A nanobody against Arabidopsis LURP-one-related 7

The nanobody covers a surface of loops, strands and a stretch of helix on Protein LURP-one-related 7 from Arabidopsis thaliana, where hydrophobic side chains lie among lysines and arginines.

Target sequence: MADSETPYHPDPEDLRRIPVDLFASKKLPGLSSGDLGFADSSEHLVFILRKSSSSLKSLLDSSGVPLFSISRLHNGVWELHKGDVEKRKDLVLTVKRTSKRFSKTESEVSFAGESSENLVIKGVPFQKSCTIYSQDSIVAQTSLMYKLRQIYVGRSKFRLTIFPGSIDHSLVVAMVAIFLQG

Starting nanobody: ELQLVESGGGLVQAGGSLTVSCAASGFTFDSYAMGWSRQAPGKERELVAGITSGGSTYYADTVKGRFTISRDNAKNTLYLQMNSLKPEDTAMYYCAAERLFGEWSDYDYWGQGTQVTVSG

All structures here are computed, and each outcome reflects how a prediction model rates the interface rather than any measurement. Numbering runs sequentially along each chain, not by an antibody scheme. Mutations are always in the binder and are made on the incumbent, the best design so far.

Problem: Framework Lys64 rests against target Phe102. What does reversing its charge with K64E do?

Solution: The mutant scores level with the incumbent and is set aside. Glu64 still meets the same ring, suggesting that this contact cares little about charge.

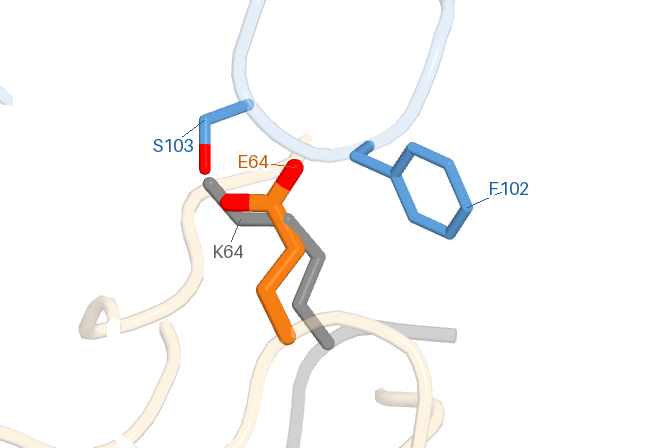
K64E beside target Phe102 and Ser103, with the old side chain gray, the new one orange and target residues blue. In every panel, a dashed line is a polar contact in that particular model; the discussion ignores those that don't recur across predictions.

Problem: Ser53, in CDR2, hydrogen-bonds to the backbone of target Gln181. How does S53E fare?

Solution: It probably scores below the incumbent, which stays. Glu53 forms a salt bridge with target Lys51, but the serine's bond is gone and nearby hydrogen bonds rearrange, perhaps costing more than the bridge repays.

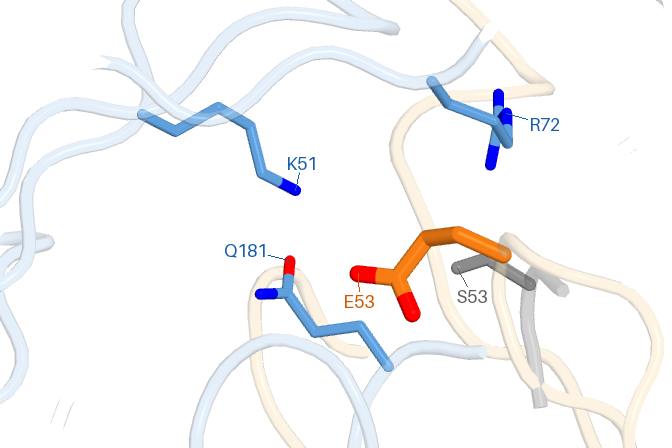
S53E with target Lys51, Arg72 and Gln181.

Problem: Tyr58, in CDR2, lies against target Val124, Phe126 and Gln127. What comes of enlarging the ring with Y58W?

Solution: This mutant scores below the incumbent, so tyrosine remains. Tryptophan keeps those partners and adds target Ser103, so the contacts do not explain the drop.

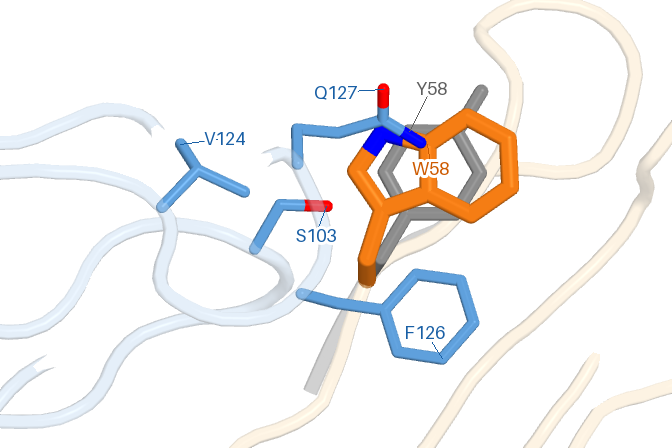
Y58W with target Ser103, Val124, Phe126 and Gln127.

Problem: Phe27 in CDR1 has no steady partner, Ser53 bonds to target Gln181, and Arg99 in CDR3 grazes target Lys26 and Gly34. What about F27R+S53E+R99Q?

Solution: The trio scores above the incumbent and replaces it. Glu53 now pairs with target Lys57 and Arg72, Gln99 meets target Lys51 through packing and a backbone hydrogen bond, and Arg27 stays unengaged. Binder Glu98 also gains a salt bridge to target Lys26. Less positive charge facing these basic residues plausibly helps, though no single mutation can take the credit.

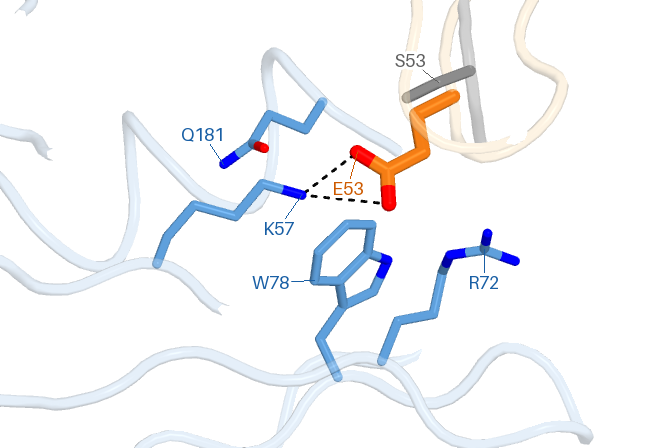
S53E with target Lys57, Arg72, Trp78 and Gln181.

Problem: Tyr107, in CDR3, only brushes target Phe126. Does removing its hydroxyl with Y107F matter?

Solution: The score hardly moves, and the incumbent stays. Phe107 settles against that ring, but the bridge from binder Glu98 to target Lys26 is lost, so gains and losses may cancel.

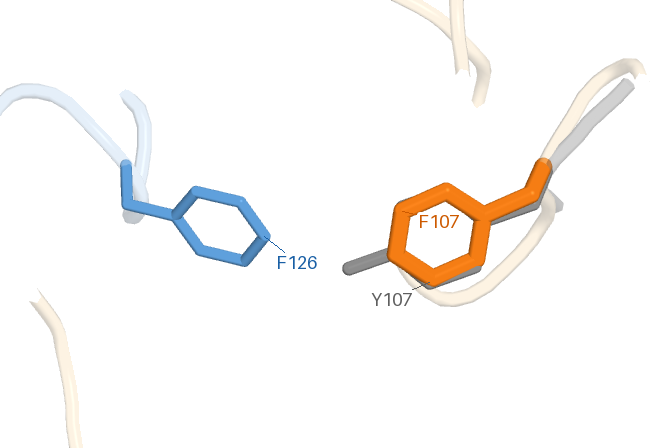
Y107F with target Phe126.

Problem: In CDR3, Leu100 touches target Lys26, Asp35 and Lys51, Glu103 leans on target Lys157, and Ser105 has no regular contact. Where does L100W+E103Y+S105W land?

Solution: It scores above the incumbent, and all three mutations carry forward. Trp100 lies against target Lys26, Leu36, Leu49, Arg50 and Lys51 and bonds to the backbone of target Gly34. Tyr103 reaches target Leu144, Met145, Tyr146 and Lys157, while Trp105 meets target Tyr146 and Arg149. Together the large rings probably bury more surface.

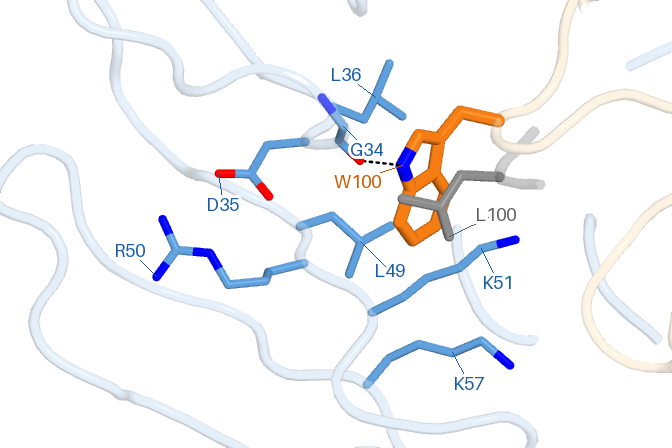
L100W with target Gly34, Leu36, Leu49, Arg50 and Lys51.

Problem: Ser31 in CDR1 contacts target Lys51 and Ser54, and Tyr58 target Phe126 and Gln127. Binder Glu53 and Asp108 pair with target Lys57 and Lys26, respectively. What follows from S31L+E53G+Y58T+D108K?

Solution: The mutant scores far below the incumbent and is dropped. It cannot be placed reliably on the target, so its contacts are unknown. Removing two salt bridges and an aromatic contact, while setting lysine opposite lysine, is a plausible combined cause.

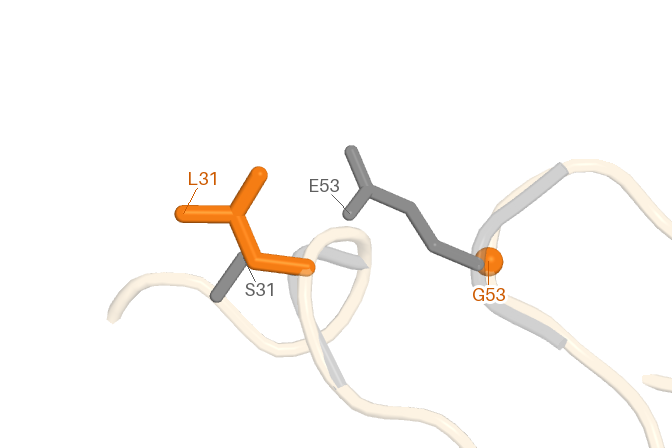
S31L+E53G, with the old binder laid onto the new pose.

Problem: Ser31 still contacts target Lys51 and Ser54, while Gly35 in CDR1 has no steady partner. In CDR3, Glu98 pairs with target Lys26, Trp105 meets target Tyr146 and Arg149, and Tyr107 now rests on target Phe126. How does S31D+G35A+E98D+W105S+Y107F compare?

Solution: Scoring slightly above the incumbent, it takes over. Asp31 adds a salt bridge to target Lys51, and Asp98 keeps the one to target Lys26. Phe107 stays on target Phe126, which Ala35 grazes, and Ser105 gives up the tryptophan's contacts. The added charge pair may help, but its share is not isolated.

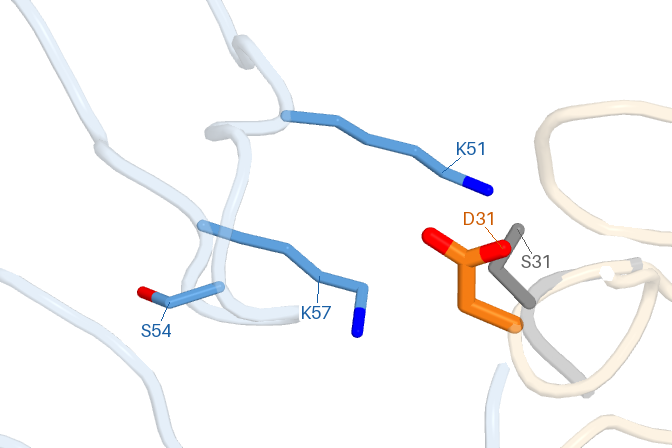
S31D with target Lys51, Ser54 and Lys57.

Problem: Glu53 bridges target Lys57 and Arg72, and its backbone bonds to that of target Gln181. What happens with E53Y?

Solution: The two designs score about the same, so glutamate stays. Tyr53 keeps the backbone bond, lies against target Arg72 and Trp78, and bonds to the backbone of target Ser54. Binder Asp31 picks up target Lys57. These contacts apparently make up for the missing charge.

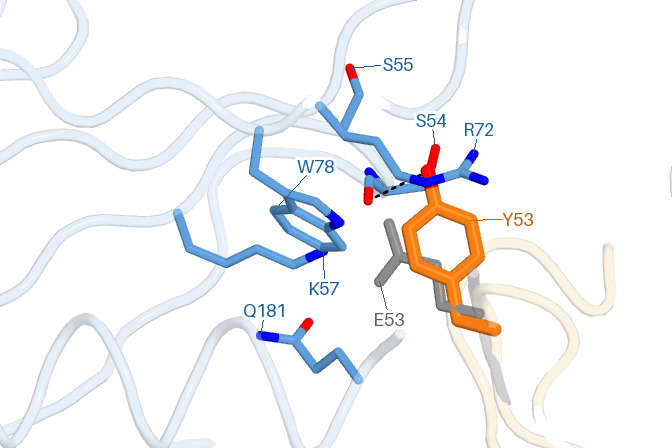
E53Y with target Ser54, Lys57, Arg72, Trp78 and Gln181.

Problem: Trp104, in CDR3, skims target Gln127 and Arg155, and its neighbour Ser105 is unengaged. What if they trade places, in W104S+S105W?

Solution: The swap scores on a par with the incumbent and is not kept. Ser104 has no lasting contact and Trp105 finds target Val153, seemingly one modest contact for another.

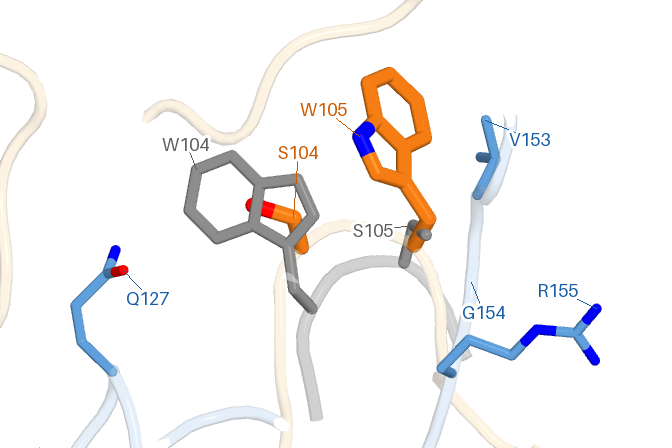
W104S+S105W with target Gln127, Val153, Gly154 and Arg155.

Problem: Starting from the same lightly engaged Trp104 and free Ser105, what does W104P+S105W do?

Solution: It scores neither clearly above nor below, leaving the incumbent in place. Pro104 holds nothing on the target, and Trp105 lies against target Tyr146 and Arg155. The loop seems to tolerate proline's restricted backbone.

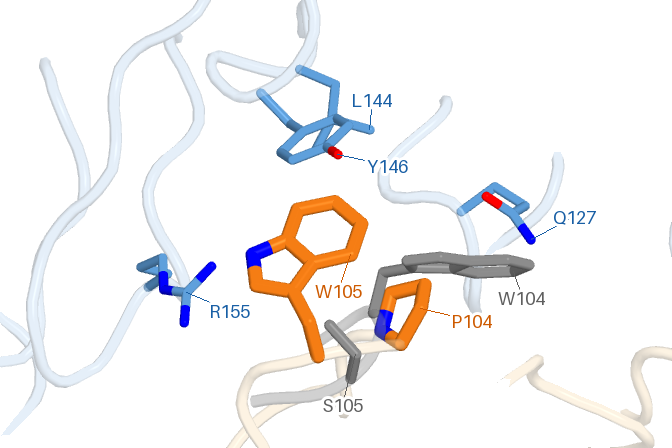
W104P+S105W with target Gln127, Leu144, Tyr146 and Arg155.

Problem: With Trp104 only just reaching target Arg155, how does an acid there behave, in W104D+S105W?

Solution: The score is again about even, and nothing carries forward. Asp104 forms no steady salt bridge, while Trp105 meets target Lys147 and Arg149. Its changing partners across these mutants suggest that Trp105 has no defined pocket.

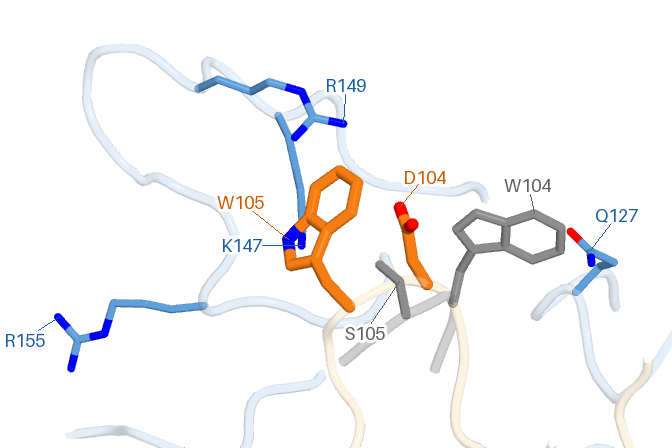
W104D+S105W with target Gln127, Lys147, Arg149 and Arg155.

Problem: Ile51, in CDR2, makes glancing contact with target Phe126. What is the effect of I51M?

Solution: The mutant scores slightly above the incumbent and succeeds it. Met51 touches that ring just as lightly, so the contacts offer no explanation.

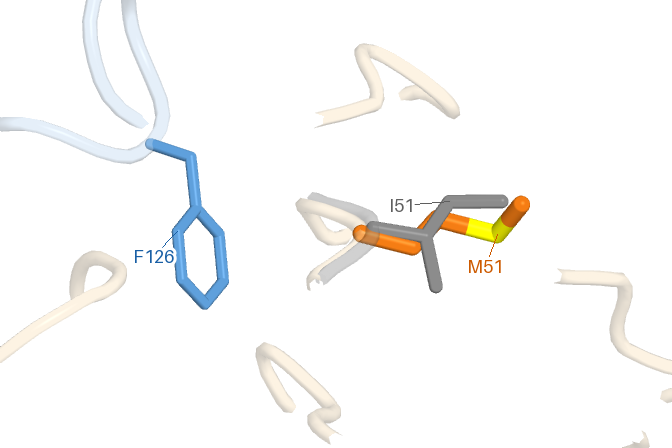
I51M with target Phe126.

Problem: Glu53 pairs with target Lys57 and Arg72, while Ser56 in CDR2 touches target Pro125 and bonds to the backbone of target Gly182. How does E53M+S56N turn out?

Solution: It scores below the incumbent and is discarded. Asn56 gains hydrogen bonds to target Arg97 and Thr105, but Met53 merely rests on target Gln181, and binder Asp31 loses its bridge to target Lys51. Unlike tyrosine, methionine may not compensate for the lost charge pairs, although either mutation could be responsible.

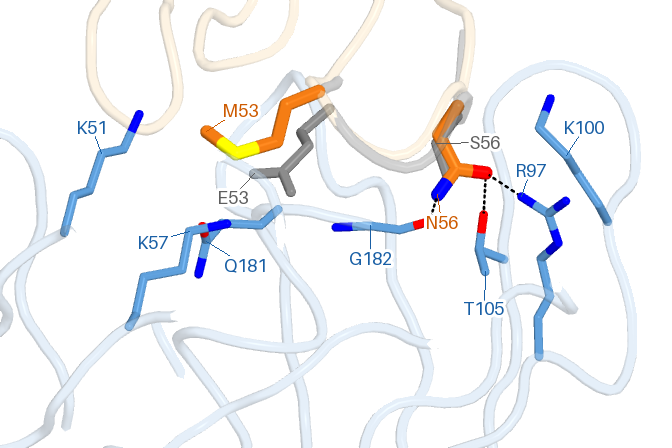
E53M+S56N with target Lys51, Lys57, Arg97, Lys100, Thr105, Gln181 and Gly182.

The best design is therefore the incumbent produced by I51M, carrying F27R+S31D+G35A+I51M+S53E+E98D+R99Q+L100W+E103Y+Y107F. It scores far above the start, and its interface is predicted with confidence.

Final nanobody: ELQLVESGGGLVQAGGSLTVSCAASGRTFDDYAMAWSRQAPGKERELVAGMTEGGSTYYADTVKGRFTISRDNAKNTLYLQMNSLKPEDTAMYYCAADQWFGYWSDFDYWGQGTQVTVSG

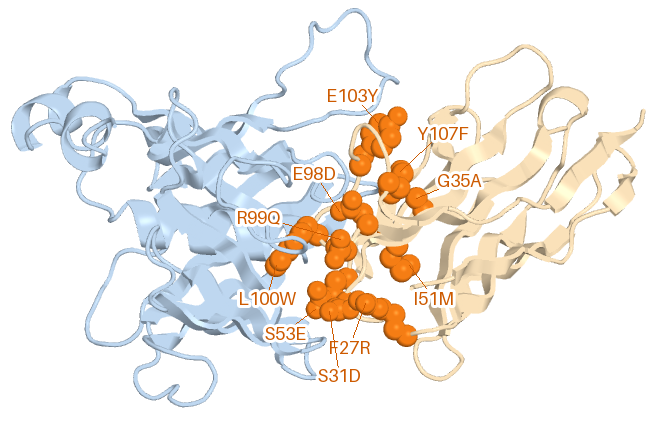
The final complex, with the target pale blue, the binder pale orange and side chains that differ from the start as orange spheres.

The predictions favor a binder that combines aromatic packing with acidic partners for the target's basic residues. In CDR3, Trp100 covers target strand residues Leu36 and Leu49, and Phe101, never varied, reaches the target helix at Ala177, Leu180 and Gln181. Binder Leu47, Thr52, Tyr58, Tyr103 and Phe107 gather around target Phe126. Among the binder's acids, Asp31 faces target Lys51, Asp98 and Asp108 face target Lys26, and Glu53 faces target Lys57 and Arg72, though tyrosine serves about as well at 53.

Binder positions 64, 104 and 105 appear tolerant, even though Trp104 is well packed in the final model. The predictions argue against tryptophan at 58, and against combinations that strip away the acids' salt bridges without comparable contacts in return.